The target is a GCN5-related N-acetyltransferase from Bacillota.

Target sequence: MKFEYLVEDQKYIPLIATWLHKEFVENFKPGISLENVVQKLYSHKKLEFPITIIAKEGDQCIGTVSLFENDFKGMKVKPWLASLIVDKQHRGTGIGKGLINEITNVALNMGYKKLYLRTEHAAEYYKKLGWLFIDKRTDDSGIETELFSKEIN

Starting minibinder sequence: MTLYERFLRVLEKTVKFIRGKMSKKDAIHSLELFVEAFERQSDDPEAIRRLRERLEEMKREIEADN

Here is the predicted structure of the unmutated complex.
Amino acid sequence: MKFEYLVEDQKYIPLIATWLHKEFVENFKPGISLENVVQKLYSHKKLEFPITIIAKEGDQCIGTVSLFENDFKGMKVKPWLASLIVDKQHRGTGIGKGLINEITNVALNMGYKKLYLRTEHAAEYYKKLGWLFIDKRTDDSGIETELFSKEIN
Amino acid sequence: MTLYERFLRVLEKTVKFIRGKMSKKDAIHSLELFVEAFERQSDDPEAIRRLRERLEEMKREIEADN
């Protein structure tokens, strides 16, 4: 299993866009098309936000995670872990932890001491991984979300 | 708009965007992965055949690029 920056292997962008659109966009952000998600991913970088890391098994992309400057307007903190997806056939095999570790190292190398995330349905997963619950809030679109942080070193 | 129409629109735009931005091998692989995602989601064999046929057309066009 290998991790790399999406910007260094962009052939996976259309595939990853189908995952992100289905998981996070289709039912929550009706004004954002699959094409918009594809276009946005082509702008992701290595040394500045937004950053995306993929997990690969051979020539197969099996997961993705991103780092954003902001993912919740009600908090003026950075950076944010977001867009974590593991391919359905590879779930429960430690790939999610691996992606979290990789994006944490990216944040560390950028000089950050804390990492943030929001989740609508995976709070117990992050609690078991040692993330600290901050608060439960409603965003500008009326979506309830749980906010977490983790000290990184 | 149908799932097929959504994917076809993206396929047509994606090929225009990636031609000349990556190797022929990588461009073809990118489009194949996208169409495979459609095949996993669709329950319409005719739509699958049509999108696959369009993909094969695009692959021939990319191979012919200078």

All structures and binding outcomes here are computational estimates, and none has been measured.

The first candidate substitutes Phe34Met in the binder's second helix, and the predicted effect is weaker binding. The binder's Phe34 rests against target Pro14, Thr18 and Leu34. Methionine keeps Pro14 but trades the other two for target Leu15, and the binder shifts. Some contacts form, including a hydrogen bond from binder His29 to target Asp59, but binder Phe7 leaves target Thr18, and binder Val10 and Lys13 both leave target Glu35. The broad, rigid ring probably seats the binder in a way that a flexible chain cannot. The starting design remains the reference, the design on which each candidate is built and against which it is judged.

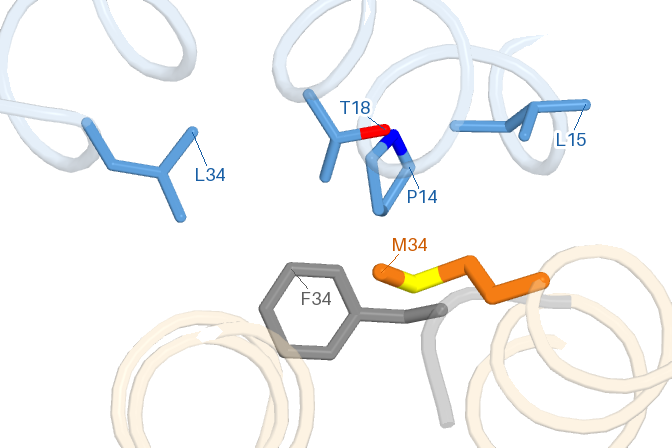
Phe34Met beside target Pro14, Leu15, Thr18 and Leu34, with the old side chain in gray, the new one in orange and target residues in blue. Here and below, any dashes link polar atoms that lie close in one sampled model; the text follows the consensus of the predictions, so the two can differ.

Introduced into the reference, Phe34Leu produces a large predicted loss in binding. The binder no longer has a reliable placement, so there are no new contacts to read. Leucine is hydrophobic but smaller than phenylalanine and not flat, which suggests that hydrophobicity alone is not enough to span target Pro14, Thr18 and Leu34.

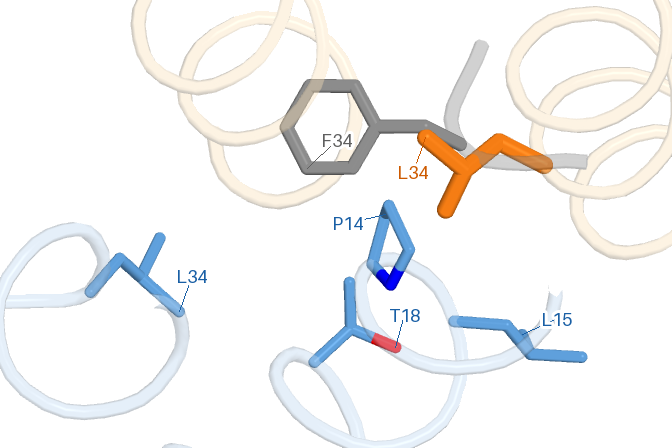
Phe34Leu with target Pro14, Leu15, Thr18 and Leu34.

Pairing Ser30Gly with Phe34Ser in the binding region strongly disfavors binding in the model, and the docking becomes uncertain. In the reference, binder Ser30 lies against target Lys11 and hydrogen-bonds to its backbone. Glycine removes the hydroxyl and tends to loosen a helix, while serine at position 34 gives up the ring's nonpolar surface. Either substitution could account for the loss.

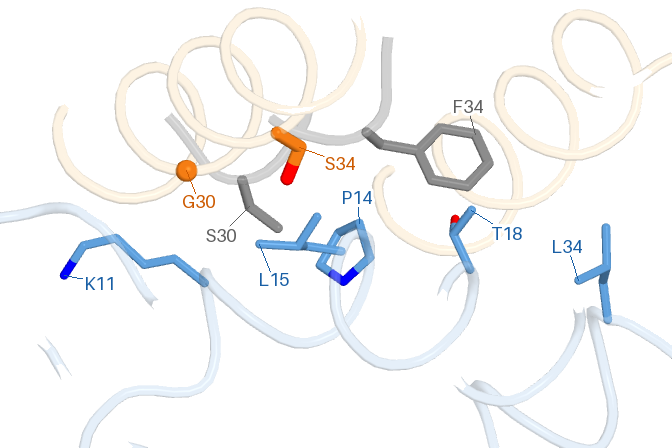
Ser30Gly and Phe34Ser near target Lys11, Pro14, Thr18 and Leu34.

For the candidate with Ala37Val and Arg40Pro, the predicted strength of binding shrinks sharply. Binder Ala37 sits against target Thr18, whereas Arg40 has no lasting contact with the target. Branched valine may crowd a close approach, and proline may disrupt the second helix because it cannot donate a backbone hydrogen bond. No dependable complex emerges, and the two effects cannot be separated.

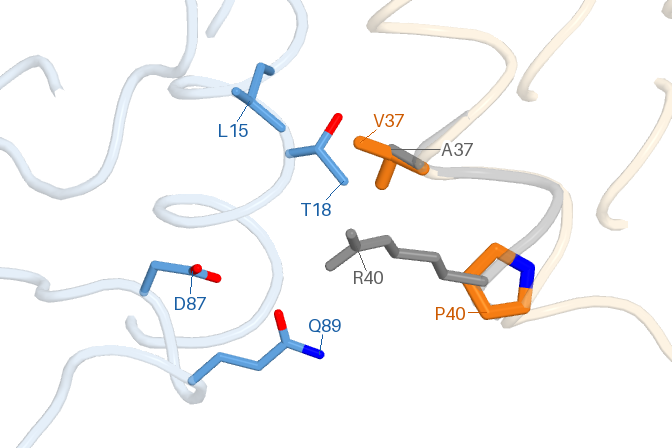
Ala37Val and Arg40Pro with target Leu15, Thr18, Asp87 and Gln89.

Together, His29Tyr and Ser30Tyr push predicted binding steeply downward. Both original binder residues touch target Lys11, and His29 also reaches target Asp59. Two large rings may be hard to fit here, particularly where the small serine approaches the target's backbone. That reading rests on the old contacts alone, since the candidate cannot be placed with confidence.

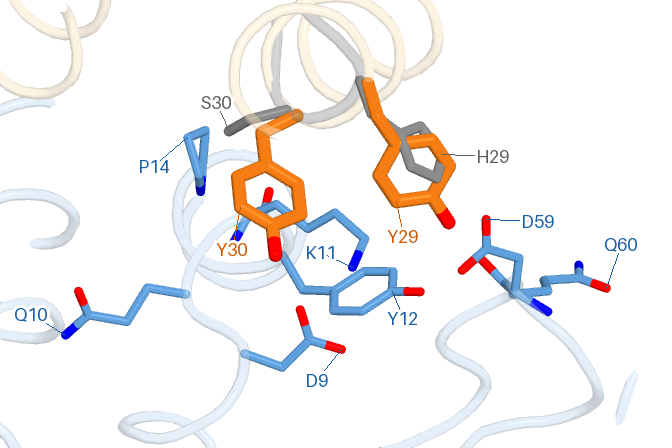
His29Tyr and Ser30Tyr, overlaid on the reference pose, near target Lys11, Tyr12, Pro14 and Asp59.

The expected effect of Asp26Asn with Ser30Pro is much weaker binding, with no well-defined bound arrangement. Binder Asp26 forms a salt bridge with target Lys11, though it also lies near the like charge of target Asp9. Neutral asparagine would remove both the attraction and the repulsion. Proline lacks the hydroxyl of Ser30 and may distort the helix, so the pair plausibly undoes two holds on the same lysine.

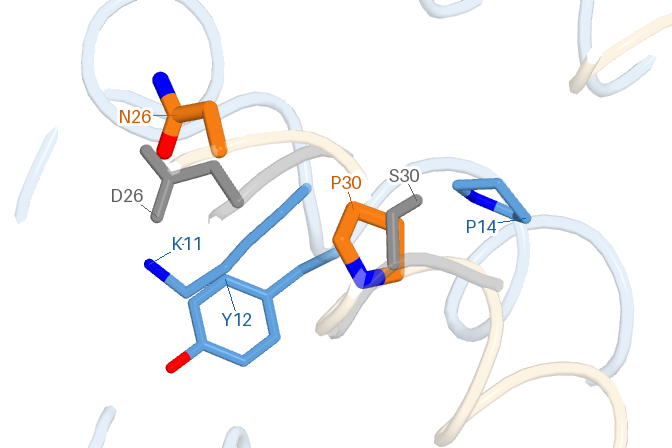
Asp26Asn and Ser30Pro, overlaid on the reference pose, beside target Lys11, Tyr12 and Pro14.

Engineered into the reference, Lys13Glu and Ser30Ala are predicted to loosen binding greatly. Lys13, in the binder's first helix, makes a salt bridge with target Glu35, so glutamate would set two negative charges face to face. Alanine suits a helix but has no side-chain hydrogen bond to offer the backbone of target Lys11. The modelled complex is too uncertain to show which change matters more.

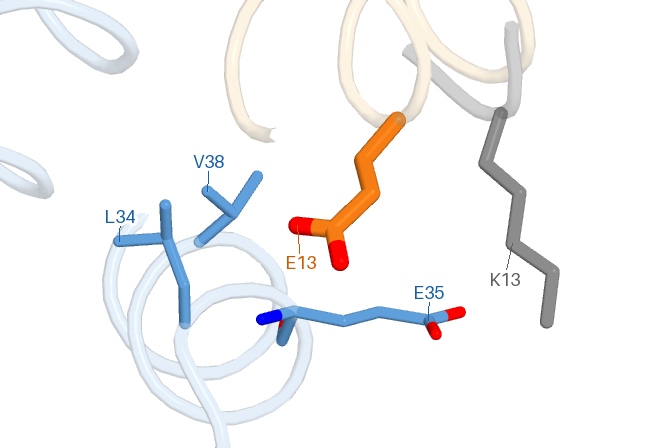
Lys13Glu with target Leu34, Glu35 and Val38.

Added to the reference, Asp26Glu and Phe34Met produce a large computed loss in binding. The longer glutamate keeps its charge but only grazes target Lys11, without the salt bridge. Methionine again settles on target Pro14 and Leu15, and the binder moves. Its Arg6 gains a salt bridge to target Glu26, but its first helix loses the same contacts with target Thr18 and Glu35 as with Phe34Met alone. The loss is greater this time, which suggests that side-chain length matters at binder position 26, at least alongside methionine.

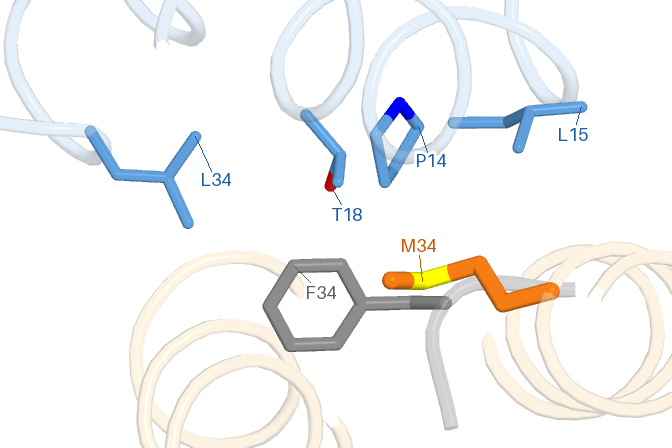
Phe34Met among target Pro14, Leu15, Thr18 and Leu34.

Within the binder's second helix, Asp26Gln with Leu33His heavily disfavors predicted binding and leaves the binder's position unresolved. Glutamine cannot keep the salt bridge to target Lys11, and histidine puts a more polar ring where leucine lies against target Tyr12. Either may be costly. The reference is still the starting design.

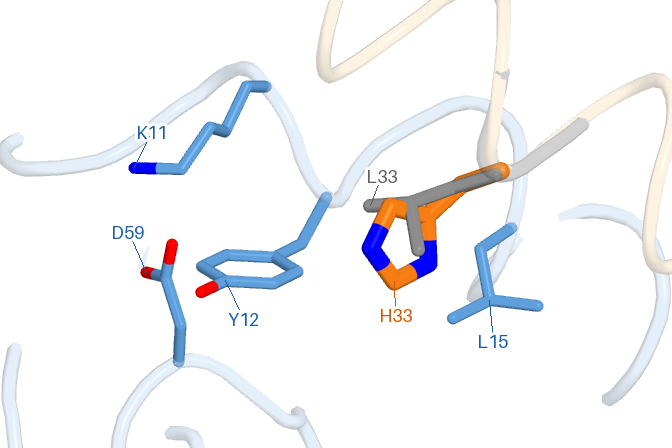
Leu33His, overlaid on the reference pose, near target Lys11, Tyr12, Leu15 and Asp59.

For the candidate with His29Gln and Arg50Lys, the predicted strength of binding grows. Binder His29 touches target Lys11 and Asp59, while glutamine retains only Lys11. Position 50, in the binder's third helix, makes no consistent target contact as either arginine or lysine. A flexible, neutral amide may suit the space between two charged residues, but the contacts do not explain the gain, and neither substitution is tested alone. Both are carried forward in the new reference.

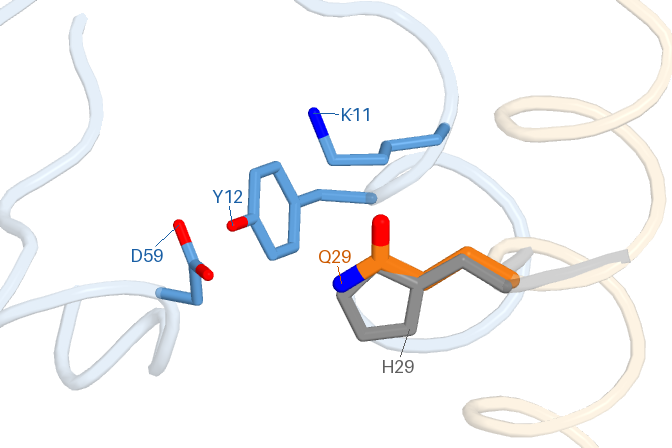
His29Gln beside target Lys11, Tyr12 and Asp59.

Arg6Val combined with Phe34Leu pushes modelled binding far downward. Binder Arg6 only brushes target Glu26, and valine has no regular partner. Leucine, like methionine before it, lies on target Pro14 and Leu15 and gives up target Thr18 and Leu34. The binder shifts and picks up other contacts, but its Phe7 and Ala37 lose target Thr18 and its Val10 loses target Glu35. Since Phe34Leu alone is very damaging in the starting design, it is probably enough to explain this result, though valine may contribute.

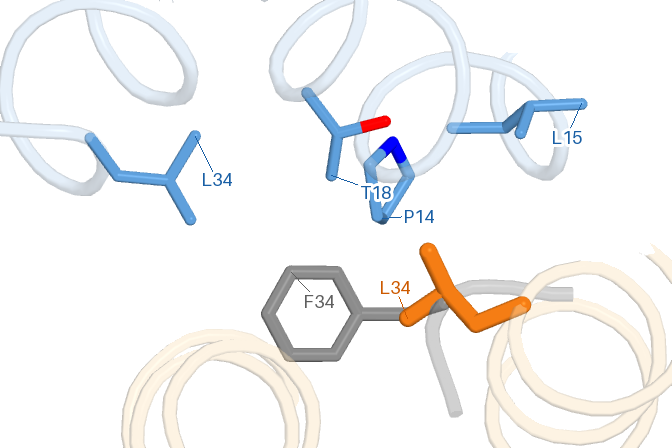
Phe34Leu beside target Pro14, Leu15, Thr18 and Leu34.

Built into the reference, Arg6Tyr is expected to loosen binding severely, and no trustworthy pose results. The arginine's light contact with target Glu26 hardly explains so large an effect. Its positive charge may help at a distance near target Glu26 and Glu35, or a stiff ring may fit poorly at this point on the first helix. The binder keeps Arg6.

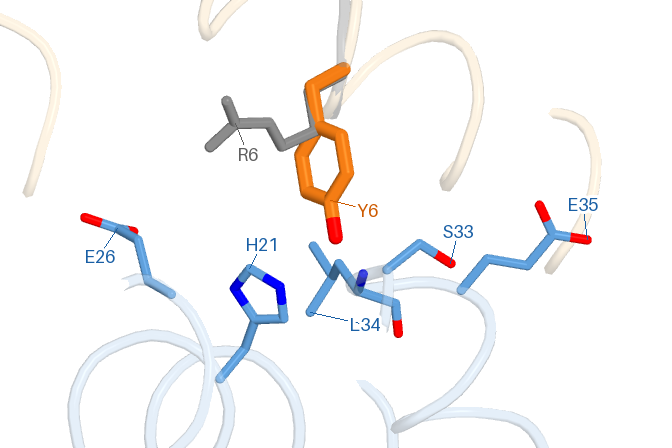
Arg6Tyr, overlaid on the reference pose, near target His21, Glu26, Leu34 and Glu35.

The predicted effect of Phe17Arg, in the binder's first helix, is much stronger binding. Both side chains lie against target Tyr42, but arginine brings a flat, positively charged group that could interact favorably with the tyrosine ring and tolerate water better than phenylalanine. Elsewhere, binder Gln29 gains a hydrogen bond to target Asp59. The gain belongs to this single substitution, although its mechanism is an inference. This candidate becomes the reference.

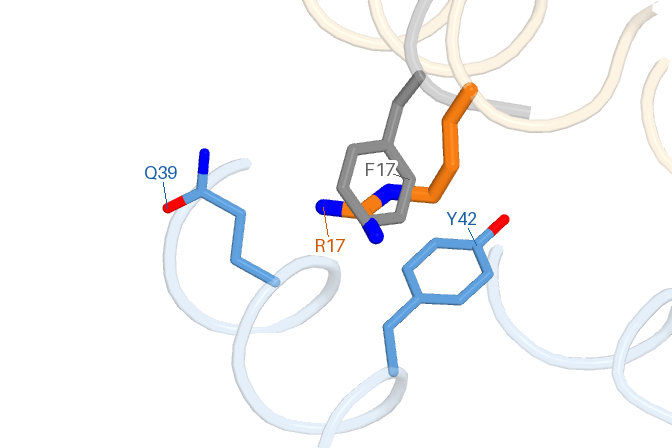
Phe17Arg with target Gln39 and Tyr42.

Introduced into this reference, Leu33Phe produces essentially no net change in predicted binding. Leucine and phenylalanine both contact target Tyr12 and Leu15. The patch appears to accept either hydrophobic shape, with the larger ring finding no additional partner, and the reference keeps leucine.

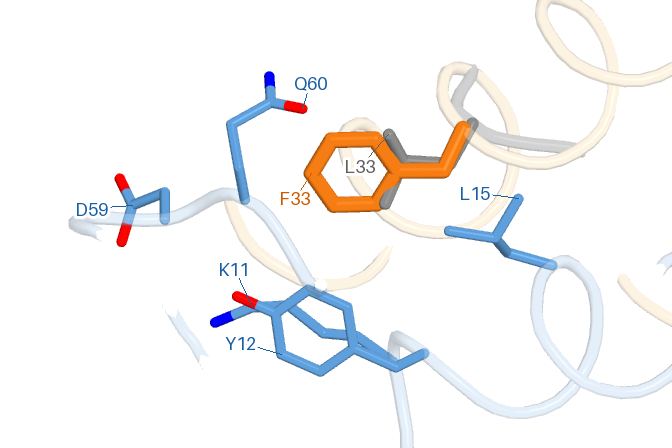
Leu33Phe among target Lys11, Tyr12, Leu15, Asp59 and Gln60.

Met22Trp together with Leu33Phe disfavors binding in the model. In the loop between the binder's first two helices, tryptophan touches target Gln10 and Lys11 just as methionine does, and position 33 also keeps its partners. Because Leu33Phe alone is about neutral, tryptophan is the likelier cause. The contacts do not show why, though a bulky indole may adapt less well to these long polar side chains. Neither substitution is kept.

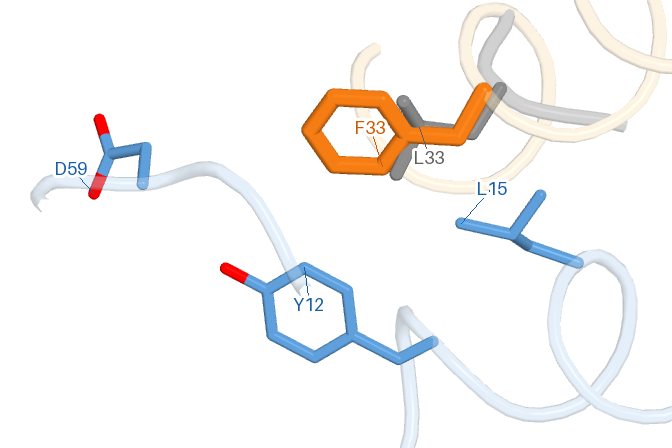
Leu33Phe beside target Tyr12, Leu15 and Asp59.

For the candidate with Leu33Phe and Glu53Ala, the predicted strength of binding persists at about the same level. Phenylalanine again meets target Tyr12 and Leu15, and position 53 in the binder's third helix has no stable target contact before or after. Binder Arg17 gains a hydrogen bond to target Gln39, and binder Gln41 comes against target Lys22, yet these additions bring no clear benefit. The reference is unchanged.

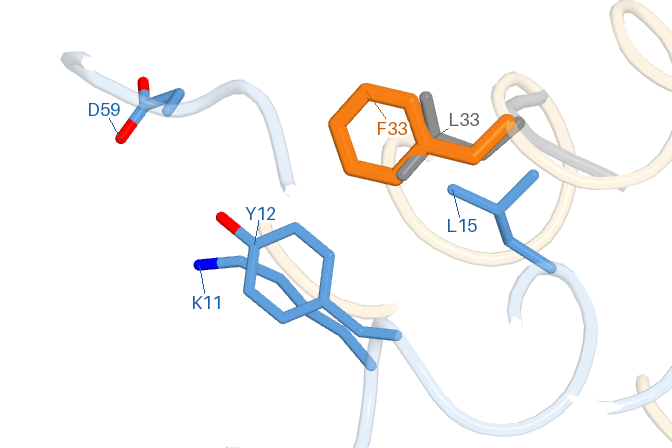
Leu33Phe with target Lys11, Tyr12, Leu15 and Asp59.

The best design overall carries Phe17Arg, His29Gln and Arg50Lys. It is predicted to bind far better than the starting design, and its interface is modelled with confidence.

Final sequence: MTLYERFLRVLEKTVKRIRGKMSKKDAIQSLELFVEAFERQSDDPEAIRKLRERLEEMKREIEADN

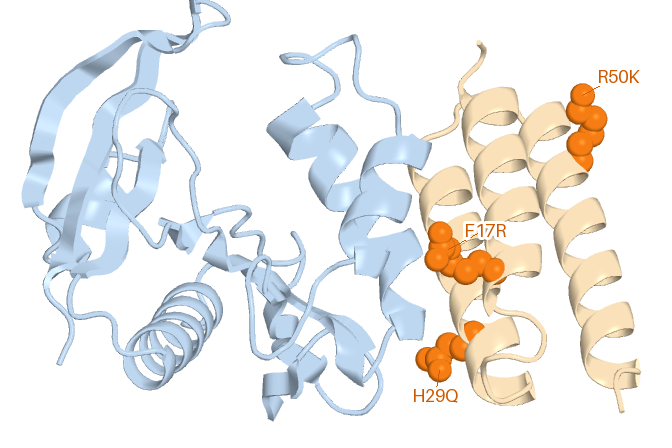
The whole final complex, with the target in pale blue, the binder in pale orange and the side chains changed by Phe17Arg, His29Gln and Arg50Lys as orange spheres.

The predictions favor a binder that presents a hydrophobic center on two helices, with polar and charged contacts around it. Binder position 34 wants phenylalanine across target Pro14, Thr18 and Leu34, flanked by binder Phe7, Val10 and a small Ala37. Binder position 33 accepts leucine or phenylalanine against target Tyr12 and Leu15. The clearest gain comes from arginine at binder position 17, against target Tyr42.

Around that center, the favored design sets the positive charges of Arg9 and Lys13 against target Glu35. It surrounds target Lys11 with a flexible Met22, a short acidic Asp26, a small hydrogen-bonding Ser30 and a Gln29 that also bonds to target Asp59. Support for these choices, and for Ala37, is less direct, since it comes from modelled contacts and paired substitutions.

The predictions argue most directly against methionine or leucine at binder position 34 and tyrosine at position 6. With less certainty, they also discourage reversing the charge at 13, placing tryptophan at 22, replacing Asp26 or Ser30, and putting proline in the second helix.